# Nanobody variants against a bacterial PD(D/E)XK endonuclease domain-containing protein

Target, a bacterial PD(D/E)XK endonuclease domain-containing protein: MDHHTKTEGDLGVLKAQVDLYTKGYMILLPHTEHAPFDLVIYKNGVFKRVQVKYREVSSKEILEIRFRSVYSNTKGIVSTDVNKDEIDVYCVYCPNTDECYYFNPKKLHNKSLNLRVEIPKNNQLAHIKYASDYREVP

Starting nanobody, numbered sequentially along the chain: QLQLVESGGGLVQAGGSMRLSCAASGSISTSVMGWHRQAPGKQRELVAAILGGFTYYDDSVKGRFTISRDNTKNTVYLQMNSLKVEDTAVYYCARSDTKTFRLAYWGQGTQVTVSS

The predicted pose of the binder on its target:
């Protein structure tokens, strides 16, 4: 149980690889795990650095996309913002939908973004952002 | 200004090995470096690419070719083992722009010919 976060992160990266491959991207894979991104993808002469996150839907059918990284090392808990200069694509794998969602980090102005994965409970239709609108690499 | 110079090509028998080198006139440490090849009558295709510790290999060369780099010499290499006649092509070194990561710089190419 205590190790499911690493397992979830690894699954997210594998799921992103499958989804990106299906969408026609060539994928550069790491020799080491020292980079601020998990994958490099290539299509039509352009390379993009991709960071992958694993996120479950909340009990309110909301997929919350966080733009901070949190990890532990020998110095304790570390929280860092997504570095827009080192990342070209932010990918979130959601196990509840079994889908990957893609964001341009340079267009993310808030610390988080909330997306609905289903029809809203309170019948709010205006100004709703849906996960299904983020299925393509930007 | 940035120049890429390939070397190491030539004639080799099938099953043999060859190492290509690409010397860059400037730093390559933050660039995607790649090897492309173009066989007669075919389109230029990506064979291998490297950015930091990340690598790509075309399925046709996986397990036989290895891309590597030496940032202190600003040089990228392609070690080619178990060569096949179908590996015959002109091999081009390529480098991405460091901001857009679009392939922007190309060498003149080096001929690799694999005989049966």
């Amino acid at each position: 149980m205590d190790h499911h976060t690493k397992t979830e992160g690894d699954l997210g990266v594998l799921k992103a690889q499958v989804d990106l491959y299906t969408k026609g991207y060539m994928i550069l894979l790491p020799h080491t795990e020292h980079a601020p991104f998990d994958l490099v993808i290539y299509k039509n002469g352009v390379f993009k650095r991709v960071q992958v996150k694993y996120r479950e839907v909340s009990s309110k059918e909301i997929l919350e996309i966080r733009f901070r990284s949190v990890y532990s090392n020998t110095k304790g808990i570390v929280s860092t913002d997504v570095n827009k200069d080192e990342i070209d694509v932010y990918c979130v794998y959601c196990p509840n939908t079994d889908e990957c969602y893609y964001f341009n980090p340079k267009k993310l102005h808030n610390k988080s973004l909330n997306l609905r994965v289903e029809i809203p409970k309170n019948n709010q239709l205006a100004h709703i952002k849906y996960a299904s609108d983020y299925r393509e690499v930007p | 200004q940035l120049q890429l110079v390939e070397s190491g090509g030539g004639l080799v028998q099938a099953g043999g090995s060859m190492r290509l080198s690409c010397a860059a006139s400037g730093s390559i440490s933050t660039s995607v470096m790649g090897w492309h090849r173009q066989a007669p009558g075919k389109q230029r295709e990506l064979v291998a690419a490297i950015l930091g510790g990340f690598t790509y290999y075309d399925d046709s060369v996986k397990g036989r070719f290895t891309i590597s780099r030496d940032n202190t010499k600003n040089t990228v290499y392609l070690q080619m083992n178990s060569l096949k006649v179908e590996d015959t092509a002109v091999y081009y070194c390529a480098r991405s722009d460091t901001k857009t990561f679009r392939l922007a710089y190309w060498g003149q190419g080096t001929q690799v010919t694999v005989s049966s």

All structures and binding changes were predicted computationally, and none was measured.

## Isoleucine in place of Thr55 and tyrosine in place of Arg102

Binder Thr55, in CDR2, formed a backbone hydrogen bond with target Leu29, while Arg102, in CDR3, touched target Val46. The double mutant's predicted affinity came out about even with that of the starting nanobody, which remained the working design. Ile55 added a contact with target His31 and Tyr102 with target Gly45, without evident net benefit.

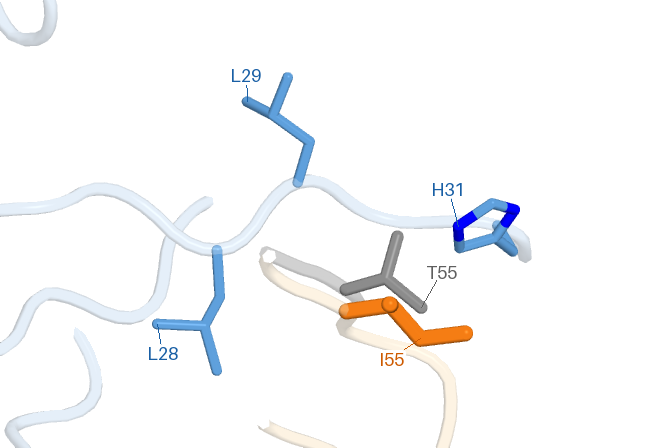
Isoleucine (orange) in place of Thr55 (gray), with target Leu28, Leu29 and His31 (blue). In every panel, a dashed line is a polar contact in that particular model; some don't hold up in repeat predictions, and the text doesn't count them.

## Isoleucine in place of Ala49

Ala49, in CDR2, lay against target Phe47. Isoleucine was predicted to make the nanobody bind far worse. The variant could not be placed reliably, perhaps because a larger side chain crowded the aromatic ring.

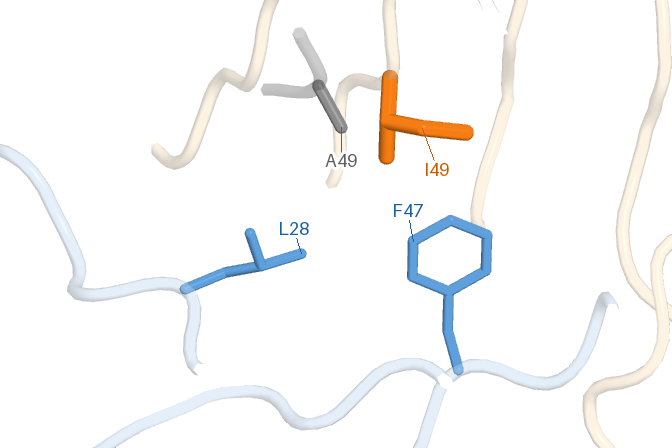
Isoleucine in place of Ala49, with target Leu28 and Phe47.

## Histidine in place of Phe101

Phe101, in CDR3, contacted target Phe47 and Arg49 and hydrogen-bonded to the former's backbone. The computed effect of histidine, judged against the working design, was a reduction in binding. No dependable pose emerged; the smaller, more polar ring may have covered these residues less well.

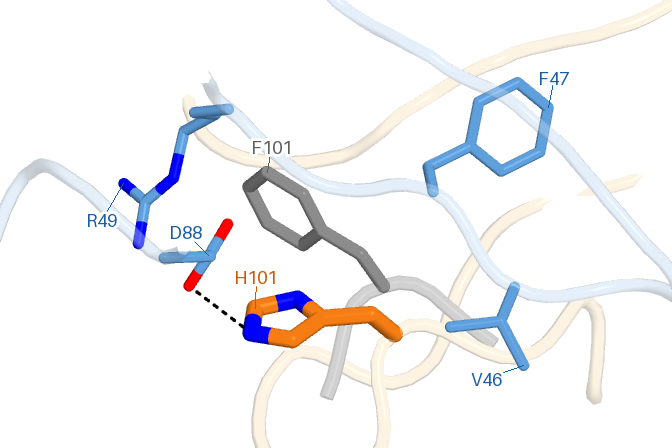
Histidine in place of Phe101, with target Val46, Phe47, Arg49 and Asp88.

## Arginine in place of Phe54

Phe54, in CDR2, nestled among target Leu28, Leu29, Pro30, Ala35, Phe37, Asp38, Leu39 and Val40. With arginine there, the binder was expected to grip far more loosely than the working design. Its position was uncertain, but a charge probably suited this largely hydrophobic pocket poorly.

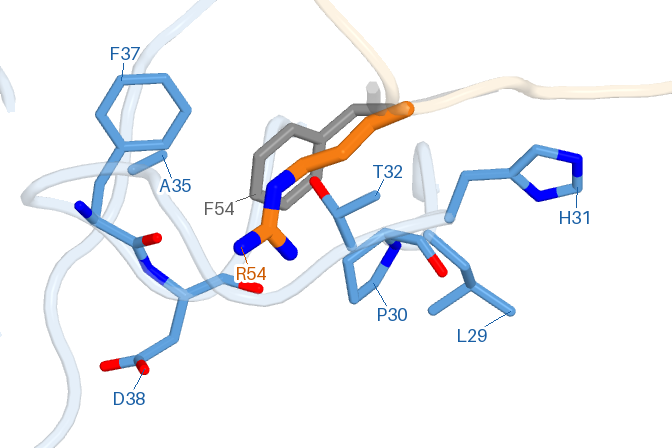
Arginine in place of Phe54, overlaid on the working design's pose, with target Leu29, Pro30, Phe37 and Asp38.

## Alanine in place of Phe54

Alanine removed the binder ring that lay between target Leu28, Pro30, Phe37 and their neighbors. The modelled hold on the target was far weaker than the working design's. No trustworthy complex resulted, and a methyl group presumably left the pocket mostly empty.

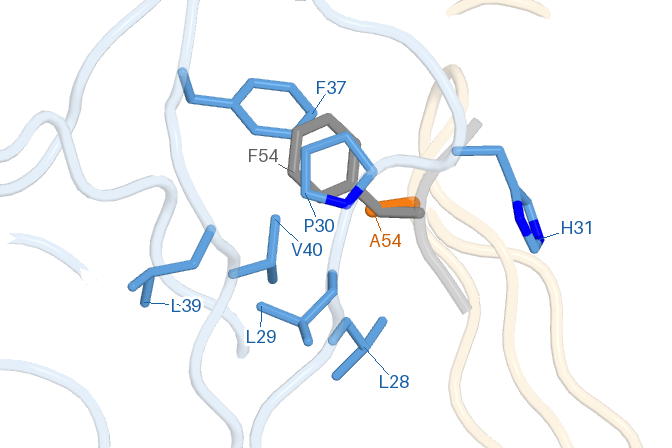
Alanine in place of Phe54, with target Leu28, Pro30, Phe37 and Val40.

## Leucine in place of Phe54 and glycine in place of Arg102

This design changed both the binder's pocket residue, Phe54, and its Arg102, which touched target Val46. Predicted affinity fell far behind that of the working design, and the binding geometry was unresolved. Leucine may have filled the pocket incompletely, or glycine may have loosened CDR3; their effects could not be separated.

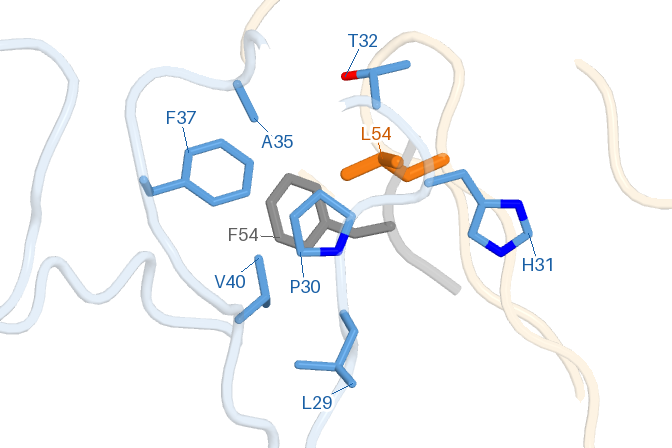
Leucine in place of Phe54, with target Leu29, Pro30, Phe37 and Val40.

## Isoleucine in place of Thr55

Binder Thr55, backbone-bonded to target Leu29, was now mutated alone. Isoleucine was predicted to make the nanobody bind better, and this became the working design. Ile55 kept the hydrogen bond and reached target His31, plausibly burying more nonpolar surface against its ring. By inference, Tyr102 had offset this gain in the first design.

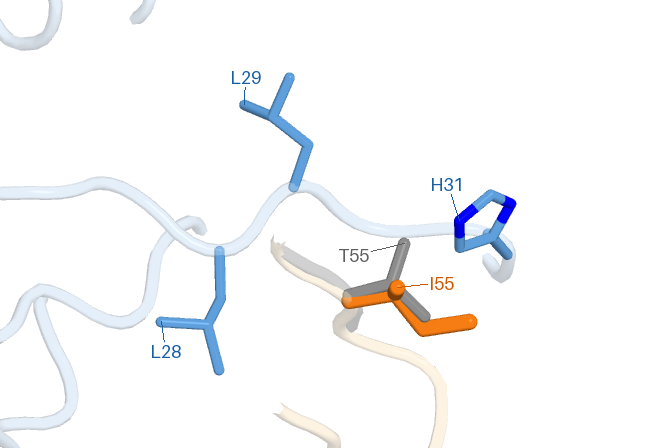
Isoleucine in place of Thr55, with target Leu28, Leu29 and His31.

## Alanine in place of Val32

Val32, in CDR1, rested on target Phe47. The computed effect of alanine was an improvement over the working design, and the mutation was carried forward. Ala32 still touched that ring, while binder Leu51 lost contact with target Arg49. These contacts did not explain the gain, although the smaller residue may have eased crowding.

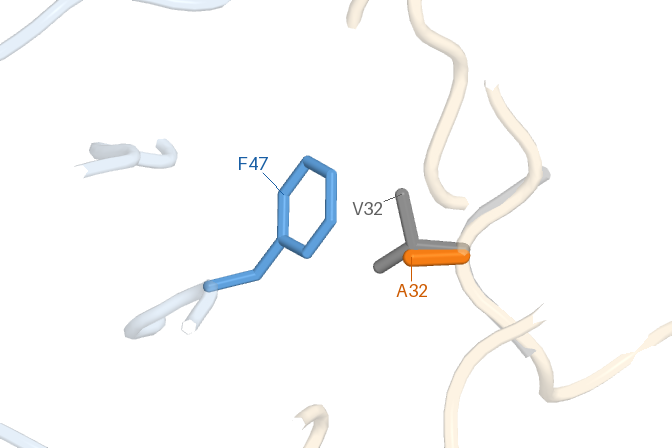
Alanine in place of Val32, with target Phe47.

## Valine in place of Phe101

Binder Phe101 spanned target Phe47 and Arg49. Once valine replaced it, the expected grip was far looser than the working design's. Val101 retained the backbone bond and contact with target Phe47 but no longer reached Arg49. Binder Leu51 regained target Arg49, and framework Leu46 lost target Met26. Together with the histidine result, this suggested that position 101 needed a large hydrophobic ring.

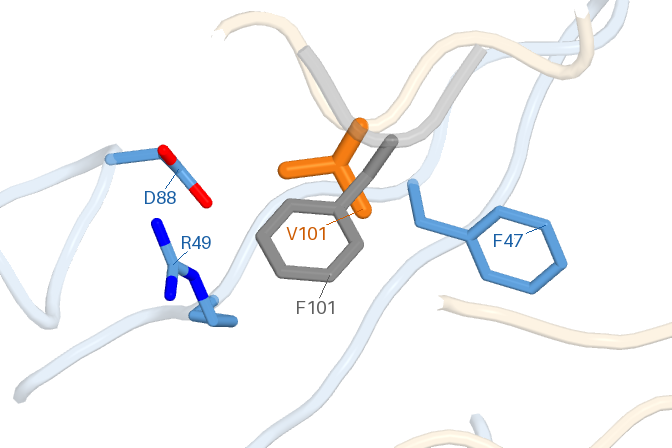
Valine in place of Phe101, with target Phe47, Arg49 and Asp88.

## Arginine in place of Leu51

Leu51, in CDR2, touched target Val40. In the arginine variant, the modelled hold was far weaker than in the working design. No reliable arrangement was found, but a positive charge was probably unwelcome beside the target's nonpolar Val40 and like-charged Arg49.

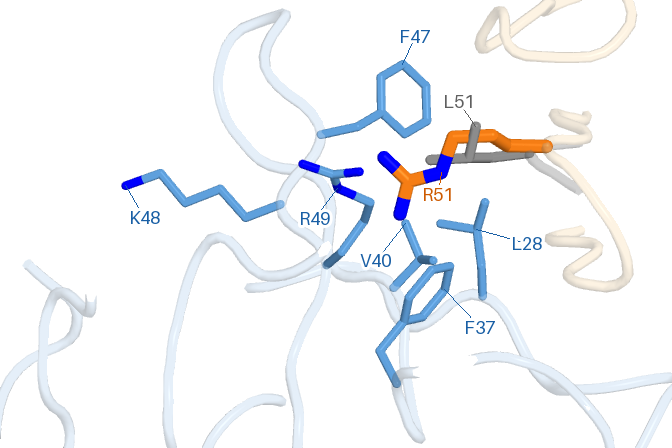
Arginine in place of Leu51, overlaid on the working design's pose, with target Val40, Phe47 and Arg49.

## Threonine in place of Gly53

Gly53, in CDR2, shared a backbone hydrogen bond with target His31. The threonine variant's predicted affinity came out far behind the working design's. Its contacts could not be assigned; branching at the β-carbon might have distorted the backbone that made this bond.

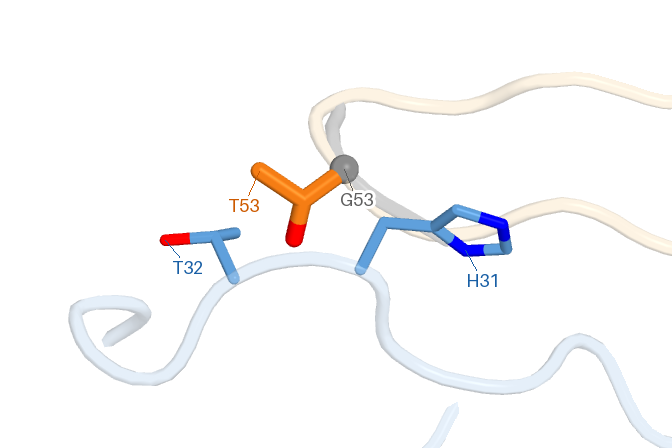
Threonine in place of Gly53, overlaid on the working design's pose, with target His31 and Thr32.

## Threonine in place of Arg102

Binder Arg102 lay against target Val46. Threonine was predicted to leave binding about the same, and the working design kept arginine. Thr102 preserved the contact, which apparently required neither a long side chain nor a charge.

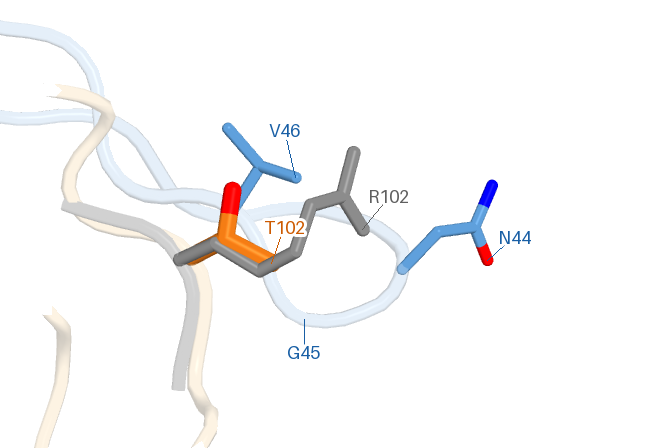
Threonine in place of Arg102, with target Asn44, Gly45 and Val46.

## Leucine in place of both Phe54 and Tyr56

In CDR2, Phe54 occupied the hydrophobic pocket, and Tyr56 had contacted target Met26, Ile27 and Leu28 in the starting complex. The computed effect of the paired leucines was a large reduction in binding from the working design, with no well-defined pose. Losing Phe54 could have sufficed, so the contribution of Tyr56 remained unknown.

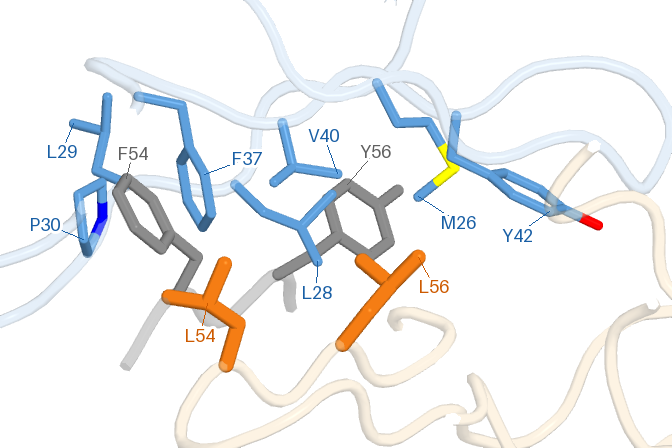
Leucine in place of Phe54 and Tyr56, with target Met26, Leu28, Phe37 and Tyr42.

## Phenylalanine in place of Leu51 and tyrosine in place of Gly53

Binder Leu51 touched target Val40, and binder Gly53 bonded to the backbone of target His31. With both mutations made, the nanobody was expected to grip more tightly than the working design, and both were carried forward.

Phe51 contacted target Val40, Phe47 and Arg49. Tyr53 kept the backbone bond, gained further hydrogen bonding with target His31, and leaned on target Ala35 and Pro36. The rings plausibly enlarged the buried surface, although neither was tested alone. Unlike threonine, tyrosine has no β-branch, which may explain why it was accommodated.

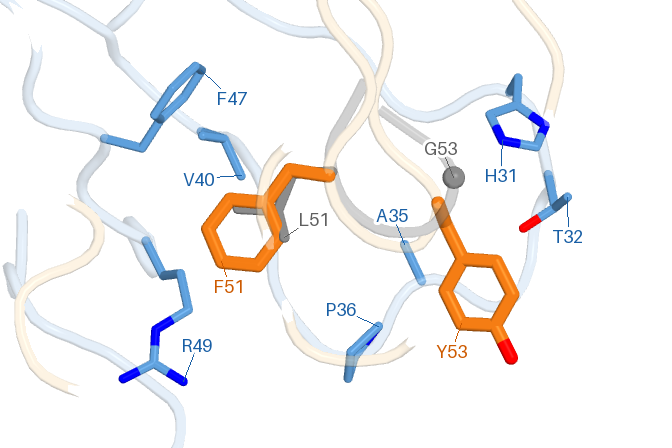
Phenylalanine in place of Leu51 and tyrosine in place of Gly53, with target His31, Ala35, Pro36, Val40, Phe47 and Arg49.

## Isoleucine in place of Ala32 and glycine in place of Phe101

Binder Ala32 and Phe101 both met target Phe47, and Phe101 also touched target Arg49. This variant's modelled hold was far weaker than the working design's, and its placement was uncertain. Crowding at position 32 and loss of the ring at 101 were both plausible causes.

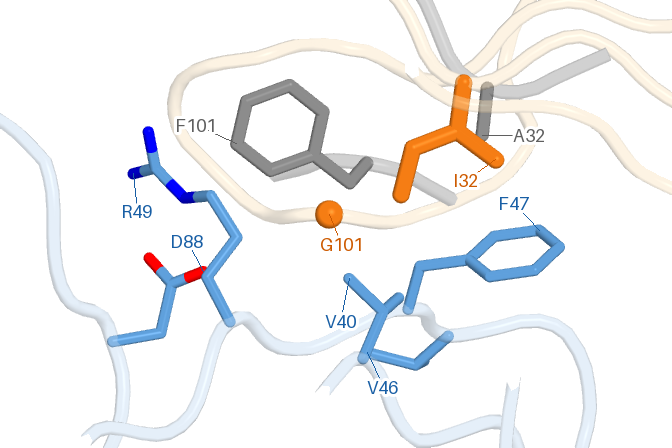
Isoleucine in place of Ala32 and glycine in place of Phe101, with target Val40, Phe47 and Arg49.

## Tyrosine in place of both Ala32 and Leu103

Binder Ala32 touched target Phe47, while Leu103, in CDR3, contacted target Tyr42 and Phe47 and bonded to the backbone of target Gly45. The variant's predicted affinity trailed far behind the working design's. No convincing complex was obtained; either tyrosine might have overfilled the space around target Phe47.

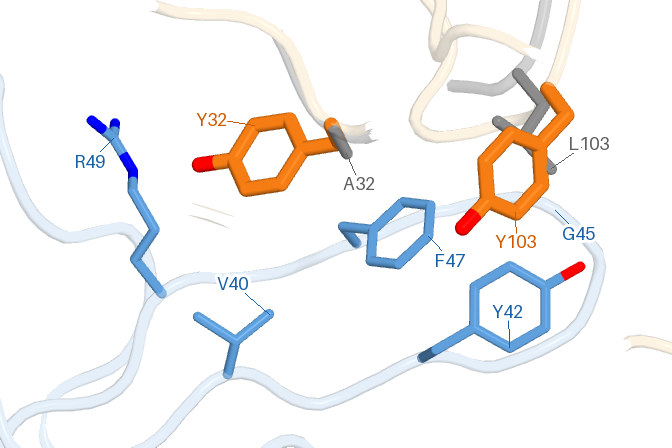
Tyrosine in place of Ala32 and Leu103, overlaid on the working design's pose, with target Tyr42, Gly45 and Phe47.

## Final design and target preferences

The best design carried alanine in place of Val32, phenylalanine in place of Leu51, tyrosine in place of Gly53 and isoleucine in place of Thr55. It was predicted to bind far better than the starting nanobody, and its interface was modelled with moderate confidence.

Final sequence: QLQLVESGGGLVQAGGSMRLSCAASGSISTSAMGWHRQAPGKQRELVAAIFGYFIYYDDSVKGRFTISRDNTKNTVYLQMNSLKVEDTAVYYCARSDTKTFRLAYWGQGTQVTVSS

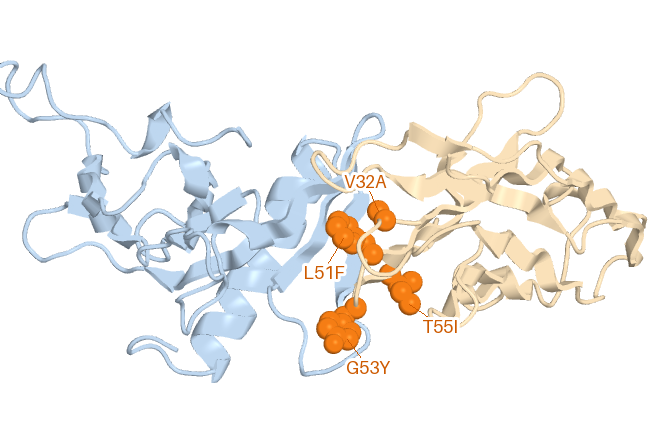
The final complex, with the target pale blue, the binder pale orange and side chains differing from the start as orange spheres.

The predictions favored a hydrophobic, aromatic binding face, aligned by backbone hydrogen bonds to target Leu29, His31, Gly45 and Phe47. Binder Phe54 in the pocket and Phe101 across target Phe47 and Arg49 appeared to carry the interface, since every design replacing either fared worse. Beside target Phe47, alanine was preferred at binder positions 32 and 49. CDR2 benefited from nonpolar Ile55 and from Phe51 and Tyr53 as a pair. Position 102 accepted arginine or threonine, while binder Leu46, Tyr56 and Leu103 made contacts but were never varied alone.

The predictions disfavored arginine at binder positions 51 and 54, smaller or more polar replacements for Phe54 and Phe101, added bulk at 32 and 49, and threonine at 53.